# Refining a minibinder against the flagellar protein FliS

The target was FliS from Alphaproteobacteria, a member of a family of flagellin chaperones. Its binding site was a broad, mostly helical surface that mixed nonpolar patches with charged side chains.

Target sequence, possibly one domain of the protein: MQHNVHQLGVQAYGAARRTQTPLRVIVELYDAMLCAVAHAKQAKLEGRPENEFRAVERATQVLLGLDGVLNHDDSRARPLAETLHAYYKTTLVQVHRARAAKSPDAELRYASVQRQILTMREAFAAVAGVPSLVAQRSEKTA

Starting minibinder, 94 residues long: IRELLKFFLDVVNDMSPEQREMLQRILAGVMNPEKLFDLYRKIRKDDDDDDWDSDEVIEEVLDSDSDEDSDELSDKVEMALNIIFKPVEEVKKL

Modelled complex:
């Protein structure tokens, strides 16, 4: 008995997703980055600096990795790669500024980073054909 | 920013399957796929510390409703969206 598409998608994960596209992988990496920043924000709120450091390190790992996979050699893609590079660089700076800040400024900075990452995640998801997290939430509450 | 994202999603959803596939190929060309998949595997290998459900994290972000109007942050998000819109405009011209 199949109750919803979300559960079916998870169980068929290996069968239906054995051939992943680069854009879908990008979306998954953005989701990991969102989780890492959320963990850093929560750790700041709880006064757990070791946990915050680990979460920022993970967000940094994803950001530096995404920046490092950019293809600057393709003349057609180069302008987008350069702009994404600037975006990742700026995002990385903002994450580390949030970690260095004190409450309540730190939480505001983390929240701004989260919204920035979510916006880009939704843009890539739309192009990749991955379901929108915003649309899925509205559908659930409707 | 949310209004800009909704406008972008409407544009992408109105594209034909052929136009969408072309846009996907253009955007995929921005990354080195071998390095991208290596990064993905590395990130997933470190997921043994999953304390949080990603769905819960995303709902928390959506519920925060923090209306911080930082012009610097909004400008960078708009620039990134305009970059993605640029390939969409090129596809429509074809």
């Amino acid at each position: 008995m199949q109750h919803n598409v979300h559960q079916l998608g998870v169980q068929a994960y290996g069968a239906a997703r054995r051939t992943q596209t680069p854009l879908r992988v990008i979306v998954e990496l953005y989701d990991a980055m969102l989780c890492a920043v959320a963990h850093a924000k929560q750790a700041k709120l709880e006064g757990r600096p070791e946990n915050e450091f680990r979460a920022v390190e993970r967000a940094t790992q994803v950001l530096l990795g995404l920046d490092g996979v950019l293809n600057h050699d393709d003349s057609r893609a180069r302008p987008l790669a350069e702009t994404l590079h600037a975006y990742y660089k700026t995002t990385l700076v903002q994450v580390h500024r949030a970690r260095a800040a004190k409450s309540p400024d730190a939480e505001l900075r983390y929240a701004s980073v989260q919204r920035q990452i979510l916006t880009m995640r939704e843009a890539f998801a739309a192009v990749a054909g991955v379901p929108s997290l915003v649309a899925q939430r509205s559908e659930k509450t409707a | 920013i949310r209004e800009l994202l909704k406008f972008f999603l409407d544009v992408v959803n109105d594209m034909s399957p052929e136009q969408r596939e072309m846009l996907q190929r253009i955007l995929a060309g921005v990354m080195n796929p071998e390095k991208l998949f290596d990064l993905y595997r590395k990130i997933r290998k470190d997921d043994d510390d999953d304390d949080w459900d990603s769905d819960e994290v995303i709902e928390e972000v959506l519920d925060s409703d923090s209306d911080e109007d930082s012009d610097e942050l909004s400008d960078k998000v708009e620039m990134a969206l305009n970059i993605i819109f640029k390939p969409v405009e090129e596809v429509k011209k074809l």

Nothing was tested at the bench, so all structures and changes in binding are a model's predictions. Each design was made by mutating the baseline, the best binder up to that point. Mutated residues always belong to the binder, and their contact partners to the target.

## 1. Lys35Asn, Leu36Pro, Phe37Ala and Val57Ile

In binder helix 3, Lys35 touched target Val69, Leu36 lay against Pro22, Val25 and Ile26, and Phe37 met Gln20 and Val25. Val57, in helix 4, contacted Leu34, Cys35 and Ala38.

The mutations were predicted to impair binding and were dropped. The variant could not be placed reliably, so its contacts were unknown. Proline may have disrupted helix 3, although its effect was not isolated.

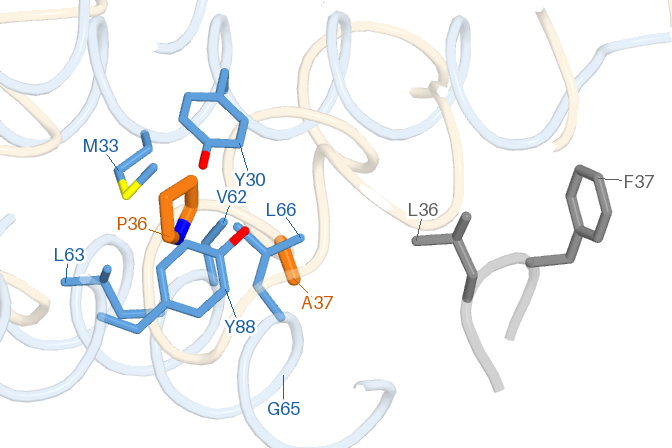
Leu36Pro and Phe37Ala are laid onto the earlier pose near target Val62, Gly65 and Leu66, with old side chains gray, new ones orange and target residues blue. Here and below, any dashes link polar atoms that lie close in one sampled model; the text counts only contacts that most of the models share.

## 2. Pro87Tyr

Pro87 sat in binder helix 5 without a lasting target contact.

Computed binding went up sharply, and this design became the baseline. Tyr87 rested against target Leu80 and hydrogen-bonded to the backbone of Arg76. The pose also shifted: among other changes, binder Leu73 reached the target's own Tyr87, while binder Asp47 lost its salt bridge to Arg58. Tyrosine probably supplied a new anchor, and removing proline may also have steadied the helix.

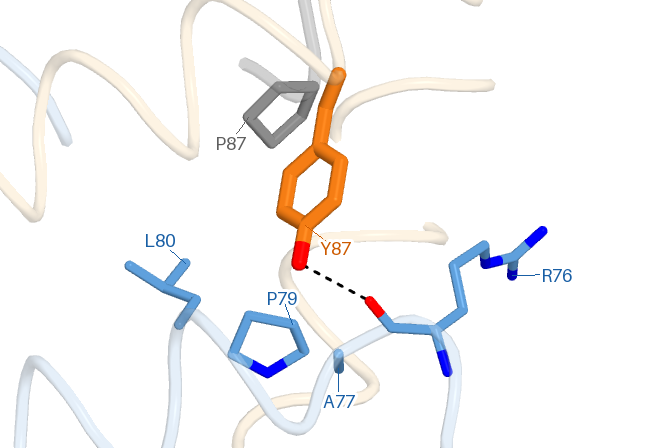
Pro87Tyr is shown with target Arg76, Pro79 and Leu80.

## 3. Leu27Met, Ile43Phe and Ile84Met

Leu27 in helix 2 touched target Leu23 and Val127, and Ile84 in helix 5 touched Leu80. Ile43 in helix 3 contacted Leu29, Gln61 and Val62, with its backbone hydrogen-bonded to Arg58.

The modelled interaction was about as strong as before, so the baseline stayed. Both methionines reached target Phe124, and Met84 added Ala123, while Phe43 lost the hydrogen bond. Gains and losses may have cancelled.

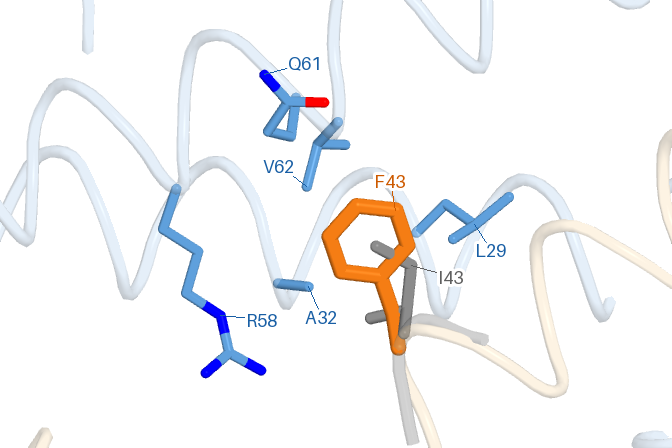
Ile43Phe appears beside target Leu29, Arg58, Gln61 and Val62.

## 4. Arg20Lys, Leu36Phe and Phe37Trp

Arg20 in helix 2 hydrogen-bonded to the backbone of target Ala126. Leu36 and Phe37 covered the patch around target Val25.

This design was inferior by the score and was set aside. Lys20 only grazed Ala126, whereas both aromatic replacements kept the old partners and Phe36 added Leu29. The lost hydrogen bond or crowding by the larger side chains could have been responsible.

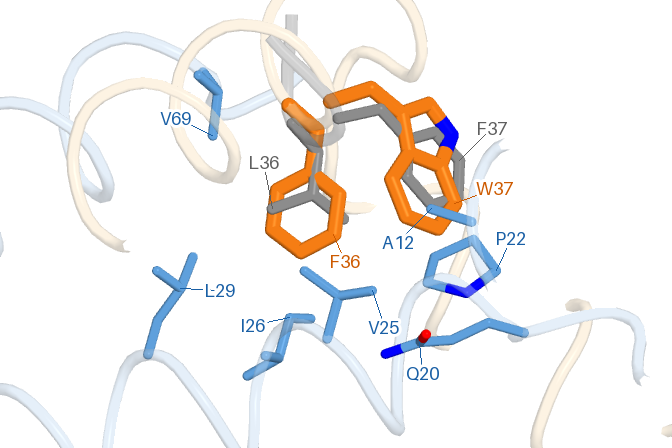
Leu36Phe and Phe37Trp are drawn with target Gln20, Pro22, Val25 and Leu29.

## 5. Trp52Phe

Trp52, in the loop before binder helix 4, had no consistent partner in this baseline.

Computed binding hardly moved, and the mutation was not kept. Phe52 met target Cys35, and helix 4 picked up contacts with Ala38, Leu133 and Arg137, but these additions apparently contributed little.

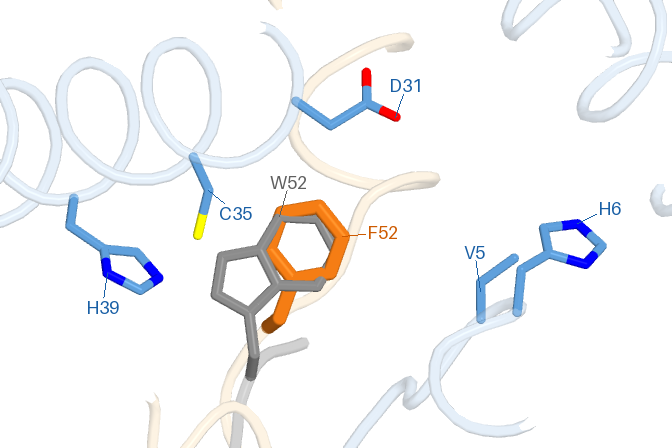
Trp52Phe is shown near target Asp31, Cys35 and His39.

## 6. Met31Ile, Leu36Ile and Glu56Tyr

Loop residue Met31 touched target Ile26 and Val69, while Leu36 lay on Pro22, Val25 and Ile26. Glu56 in helix 4 lacked a stable contact.

By the score, the design was level with the baseline, which was retained. Ile31 exchanged Val69 for Pro22, Ile36 added Leu29, and Tyr56 reached Ala38. The nonpolar patch seemed to accept other aliphatic side chains of similar size.

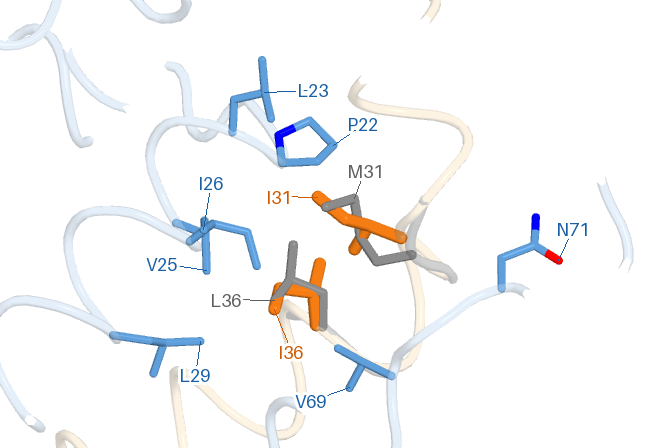
Leu36Ile and Met31Ile appear with target Pro22, Ile26 and Leu29.

## 7. Leu27Met, Val30Ser and Ser54Ala

Leu27 contacted target Leu23 and Val127. Val30, at the end of helix 2, touched Leu80 and Ala81 and shared a backbone hydrogen bond with Asn71. Ser54 in helix 4 had no regular partner.

The modelled interaction got stronger, and all three mutations were carried forward. Met27 added target Leu80 and Phe124, Ser30 preserved valine's contacts, and Ala54 met Asp31. Flexible methionine may have filled the nonpolar surface more fully, but it had brought no net gain in design 3, so credit belonged to the combination.

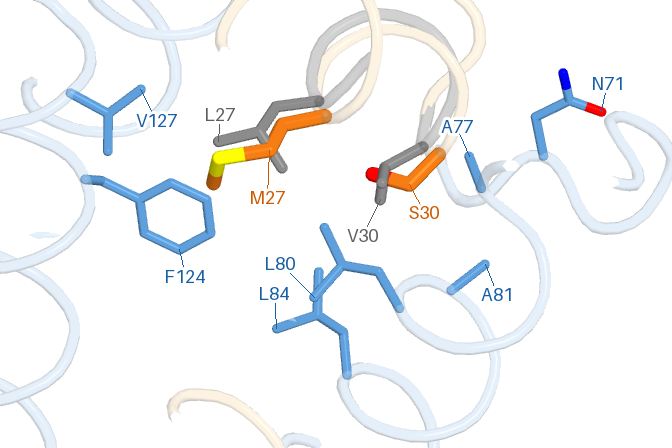
Val30Ser and Leu27Met are shown among target Asn71, Leu80, Phe124 and Val127.

## 8. Val61Thr

Val61 in helix 4 rested against target Gln114, Arg115 and Leu118.

The mutation was expected neither to help nor to hurt and was left out. Thr61 kept those contacts and hydrogen-bonded to Gln114. Threonine resembles valine in shape, and the new bond perhaps only repaid the cost of removing water from its hydroxyl.

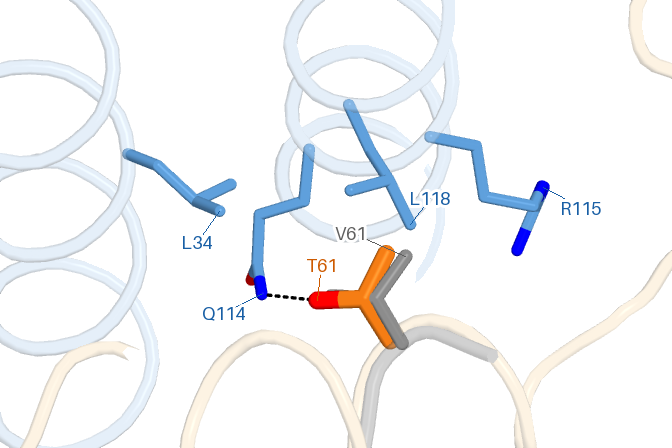
Val61Thr is drawn beside target Gln114, Arg115 and Leu118.

## 9. Leu23Met, Gly29Tyr, Ser30Ala and Ser64Arg

In binder helix 2, Leu23 touched target Val127, and the backbones of Gly29 and Ser30 bonded to Asn71. Loop residue Ser64 only brushed Arg115.

Computed binding went down, so the baseline stood. The helix 2 contacts survived and Tyr29 added target Asp74, but Arg64 found no partner, and contacts with target Leu34, Gln61 and Leu118 were lost elsewhere. Arginine near Arg115 may have been repelled, though no single cause was established.

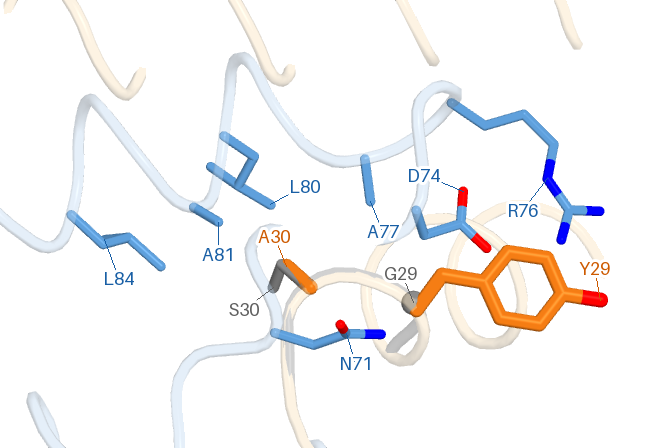
Ser30Ala and Gly29Tyr appear with target Asn71, Asp74 and Leu80.

## 10. Asp67Val

Asp67 lay in the loop between binder helices 4 and 5, making no persistent contact.

Predicted binding was essentially unchanged, and aspartate was retained. Val67 did not engage the target either, which probably explained the indifference.

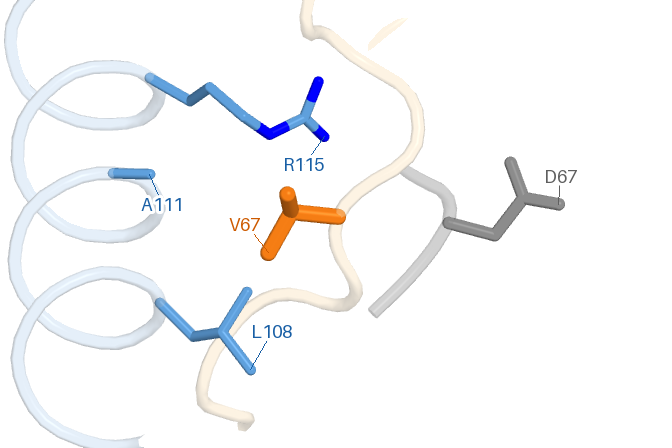
Asp67Val is shown near target Ala111 and Arg115, with the old binder laid onto the new pose.

## 11. Ala28Ser, Arg44Asn, Asp49Arg and Asp63Tyr

Ala28 in helix 2 touched target Pro22, and Asp63 in helix 4 formed a salt bridge with Arg137. Arg44 in helix 3 and Asp49 in the following loop had no firm partners.

The design roughly tied with the baseline by the score and was not adopted. Ser28 still touched Pro22, while the other new residues made no lasting contacts. The lost salt bridge therefore appeared dispensable.

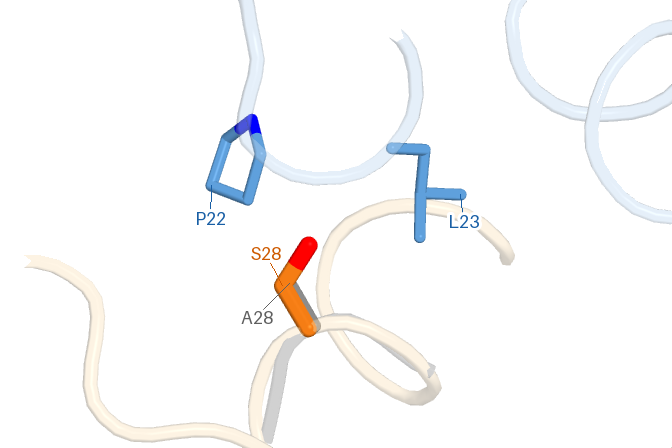
Ala28Ser is drawn with target Pro22 and Leu23.

## 12. Tyr40Arg

Tyr40 in helix 3 lay across target Val25 and Glu28.

Little changed in computed binding, and tyrosine stayed. Arg40 kept both contacts and hydrogen-bonded to Gln20, while binder Arg44 gained a salt bridge to Glu28. Arginine's long side chain plausibly stood in for the ring, with the polar additions worth little in competition with water.

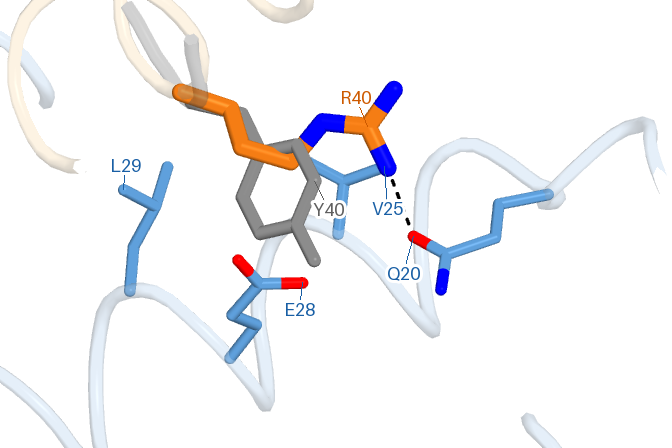
Tyr40Arg appears beside target Gln20, Val25 and Glu28.

## 13. Phe37Gln, Glu60Asp and Val61Thr

Phe37 contacted target Gln20 and Val25. In helix 4, Glu60 had no settled partner, and Val61 touched Gln114, Arg115 and Leu118.

The modelled interaction held steady, leaving the baseline in place. Asp60 formed a salt bridge with target Lys41, and both Asp60 and Thr61 hydrogen-bonded to Gln114. Gln37 made only faint contact, however, and binder Asp63 lost its bridge to Arg137, so the changes may have balanced or each mattered little.

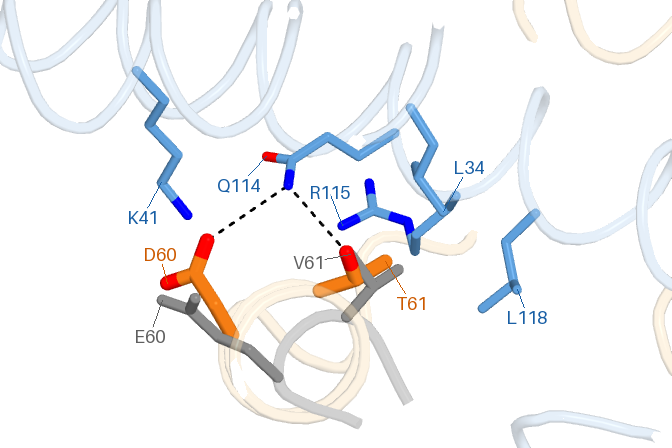
Val61Thr and Glu60Asp are shown with target Lys41, Gln114 and Leu118.

## 14. Phe37Gln

Here Phe37, the helix 3 neighbor of target Gln20 and Val25, was mutated alone.

No appreciable effect on binding was predicted, and the baseline remained. Gln37 merely skimmed Val25, while binder Asp46 gained a salt bridge to Arg58. The aromatic ring seemed not to be an essential anchor.

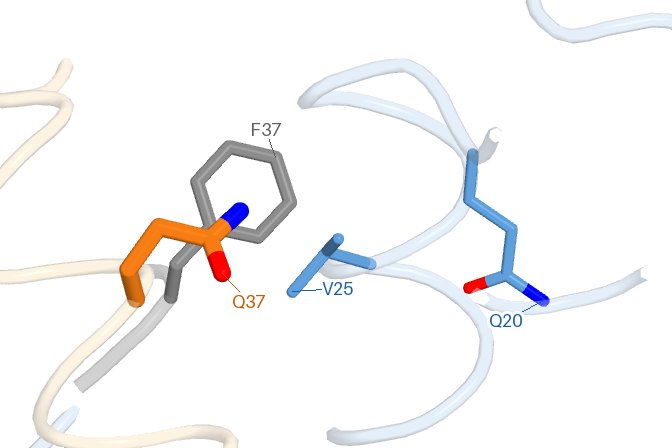
Phe37Gln is drawn next to target Gln20 and Val25.

## 15. Asp48Tyr, Trp52Phe, Glu59Asp and Ser70Asp

In the loop after helix 3, Asp48 lacked a stable contact, while Trp52 now touched target Ala38 and hydrogen-bonded to His39. Glu59 in helix 4 lay against Leu133 and Arg137, and the backbone of loop residue Ser70 bonded to Ser112.

This design was superior by the score and became the baseline. Tyr48 hydrogen-bonded to target His39 and rested on Ala55 and Arg58, while Phe52 settled on Leu34 and Cys35. Asp59 formed a salt bridge with Arg137, and Asp70 added Gln94. The two rings may have seated the loop more fully, but no mutation could be credited alone; Trp52Phe by itself had been neutral on an earlier baseline.

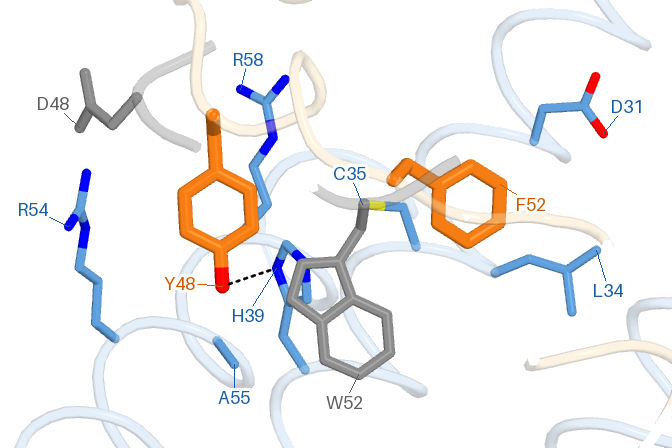
Trp52Phe and Asp48Tyr appear among target Leu34, Cys35, His39 and Arg58.

## 16. Gln24Lys, Asp69Thr and Lys76Arg

Gln24 in helix 2 touched target Leu23 and hydrogen-bonded to the Val127 backbone. Loop residue Asp69 bonded to Ser112 and Gln116 and paired with Arg115. Lys76 in helix 5 contacted target Ala86 and Tyr87.

Computed binding stayed about the same, and none of the mutations was kept. Lys24 and Thr69 gave up those polar bonds, but Lys24 reached target Ala128 and binder Arg76 hydrogen-bonded to Thr90, possibly compensating.

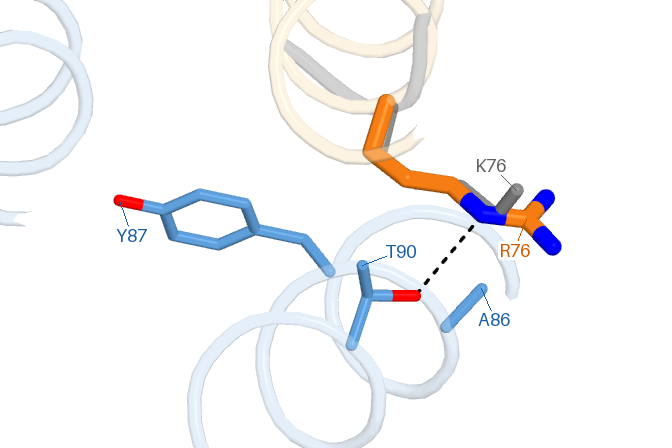
Lys76Arg is shown with target Ala86, Tyr87 and Thr90.

## 17. Ile58Asp, Glu60Trp, Asp65Gln and Ala80Gln

In helix 4, Ile58 nestled among target Leu118, Leu133, Val134 and Arg137, and Glu60 paired with Lys41. The backbone of loop residue Asp65 bonded to Arg115, while Ala80 in helix 5 touched Met120.

Together the mutations were expected to hurt, and they were discarded. Asp58 traded its packing for a salt bridge to target Lys41, Trp60 turned to Gln114 and Arg115, and Gln65 disengaged. Gln80 added target Thr83 and Tyr87. Losing the nonpolar anchor at position 58 was a plausible cause, though not an isolated one.

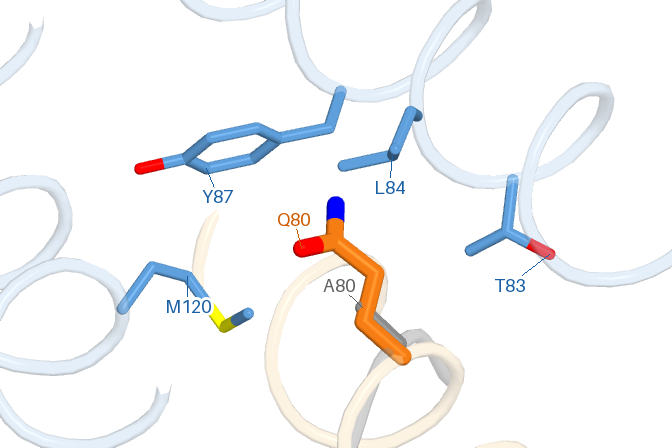
Ala80Gln is drawn among target Thr83, Tyr87 and Met120.

## 18. Leu36Asn, Phe37Trp, Ala54Gly and Glu60Asp

Leu36 covered target Pro22, Val25, Ile26 and Val69, and Phe37 met Gln20 and Val25. Ala54 touched Leu133, and Glu60 paired with Lys41.

The modelled interaction got much weaker, and the design was rejected. Asn36 hydrogen-bonded to the Pro22 backbone but lost Ile26, Trp37 moved to Arg18, and Gly54 lost contact. Asp60 kept the salt bridge. A polar amide probably suited the nonpolar patch poorly, and glycine may have loosened helix 4.

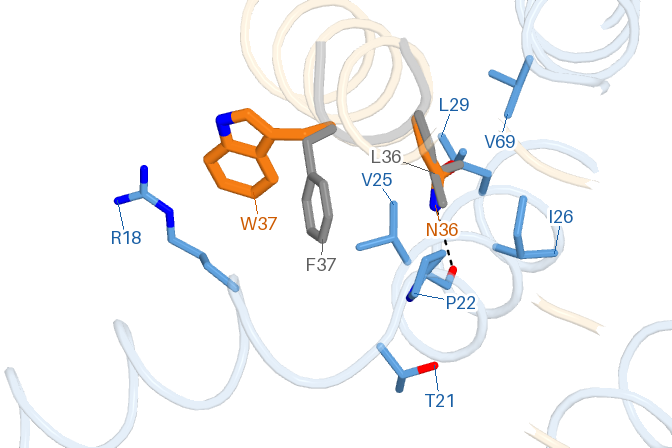
Leu36Asn and Phe37Trp appear with target Arg18, Pro22, Val25 and Ile26.

## What the predictions favored

Design 15 was the best overall, far superior to the start by the score and with a confidently predicted interface. It carried Leu27Met, Val30Ser, Asp48Tyr, Trp52Phe, Ser54Ala, Glu59Asp, Ser70Asp and Pro87Tyr.

Final sequence: IRELLKFFLDVVNDMSPEQREMLQRIMAGSMNPEKLFDLYRKIRKDDYDDDFDADEVIDEVLDSDSDEDDDELSDKVEMALNIIFKYVEEVKKL

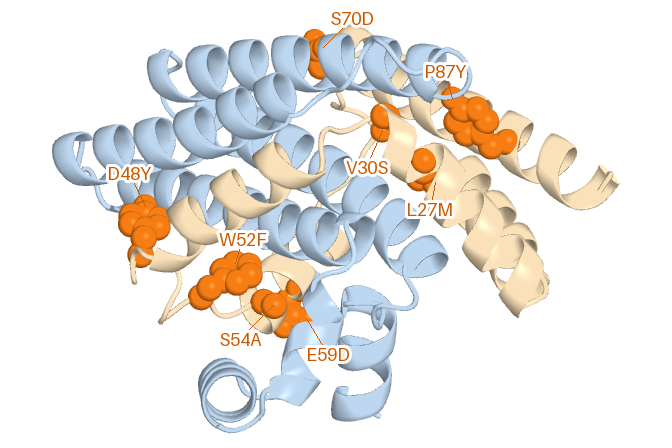
The final complex shows the target in pale blue and the binder in pale orange, with side chains that differ from the start as orange spheres.

The clearest preference was for tyrosine at binder position 87, with its ring on target Leu80 and a hydrogen bond to the Arg76 backbone. Other gains came in groups. One included methionine at 27 against target Phe124 and Val127, with small residues at 30 and 54. Another combined aromatic residues at 48 and 52, near target His39 and Cys35, with aspartates at 59, facing Arg137, and at 70.

The predictions also favored keeping aliphatic side chains at binder position 36, over target Val25 and Ile26, and at 58, against Leu118 and Leu133. Glutamine at 37, arginine at 40 and threonine at 61 were tolerated without benefit. Judging from combined mutations, the changes to avoid were proline or asparagine at 36, tryptophan at 37, glycine at 54 and aspartate at 58. Overall, the modelled FliS surface favored intact helices and well-covered nonpolar patches, while an extra hydrogen bond alone was seldom enough.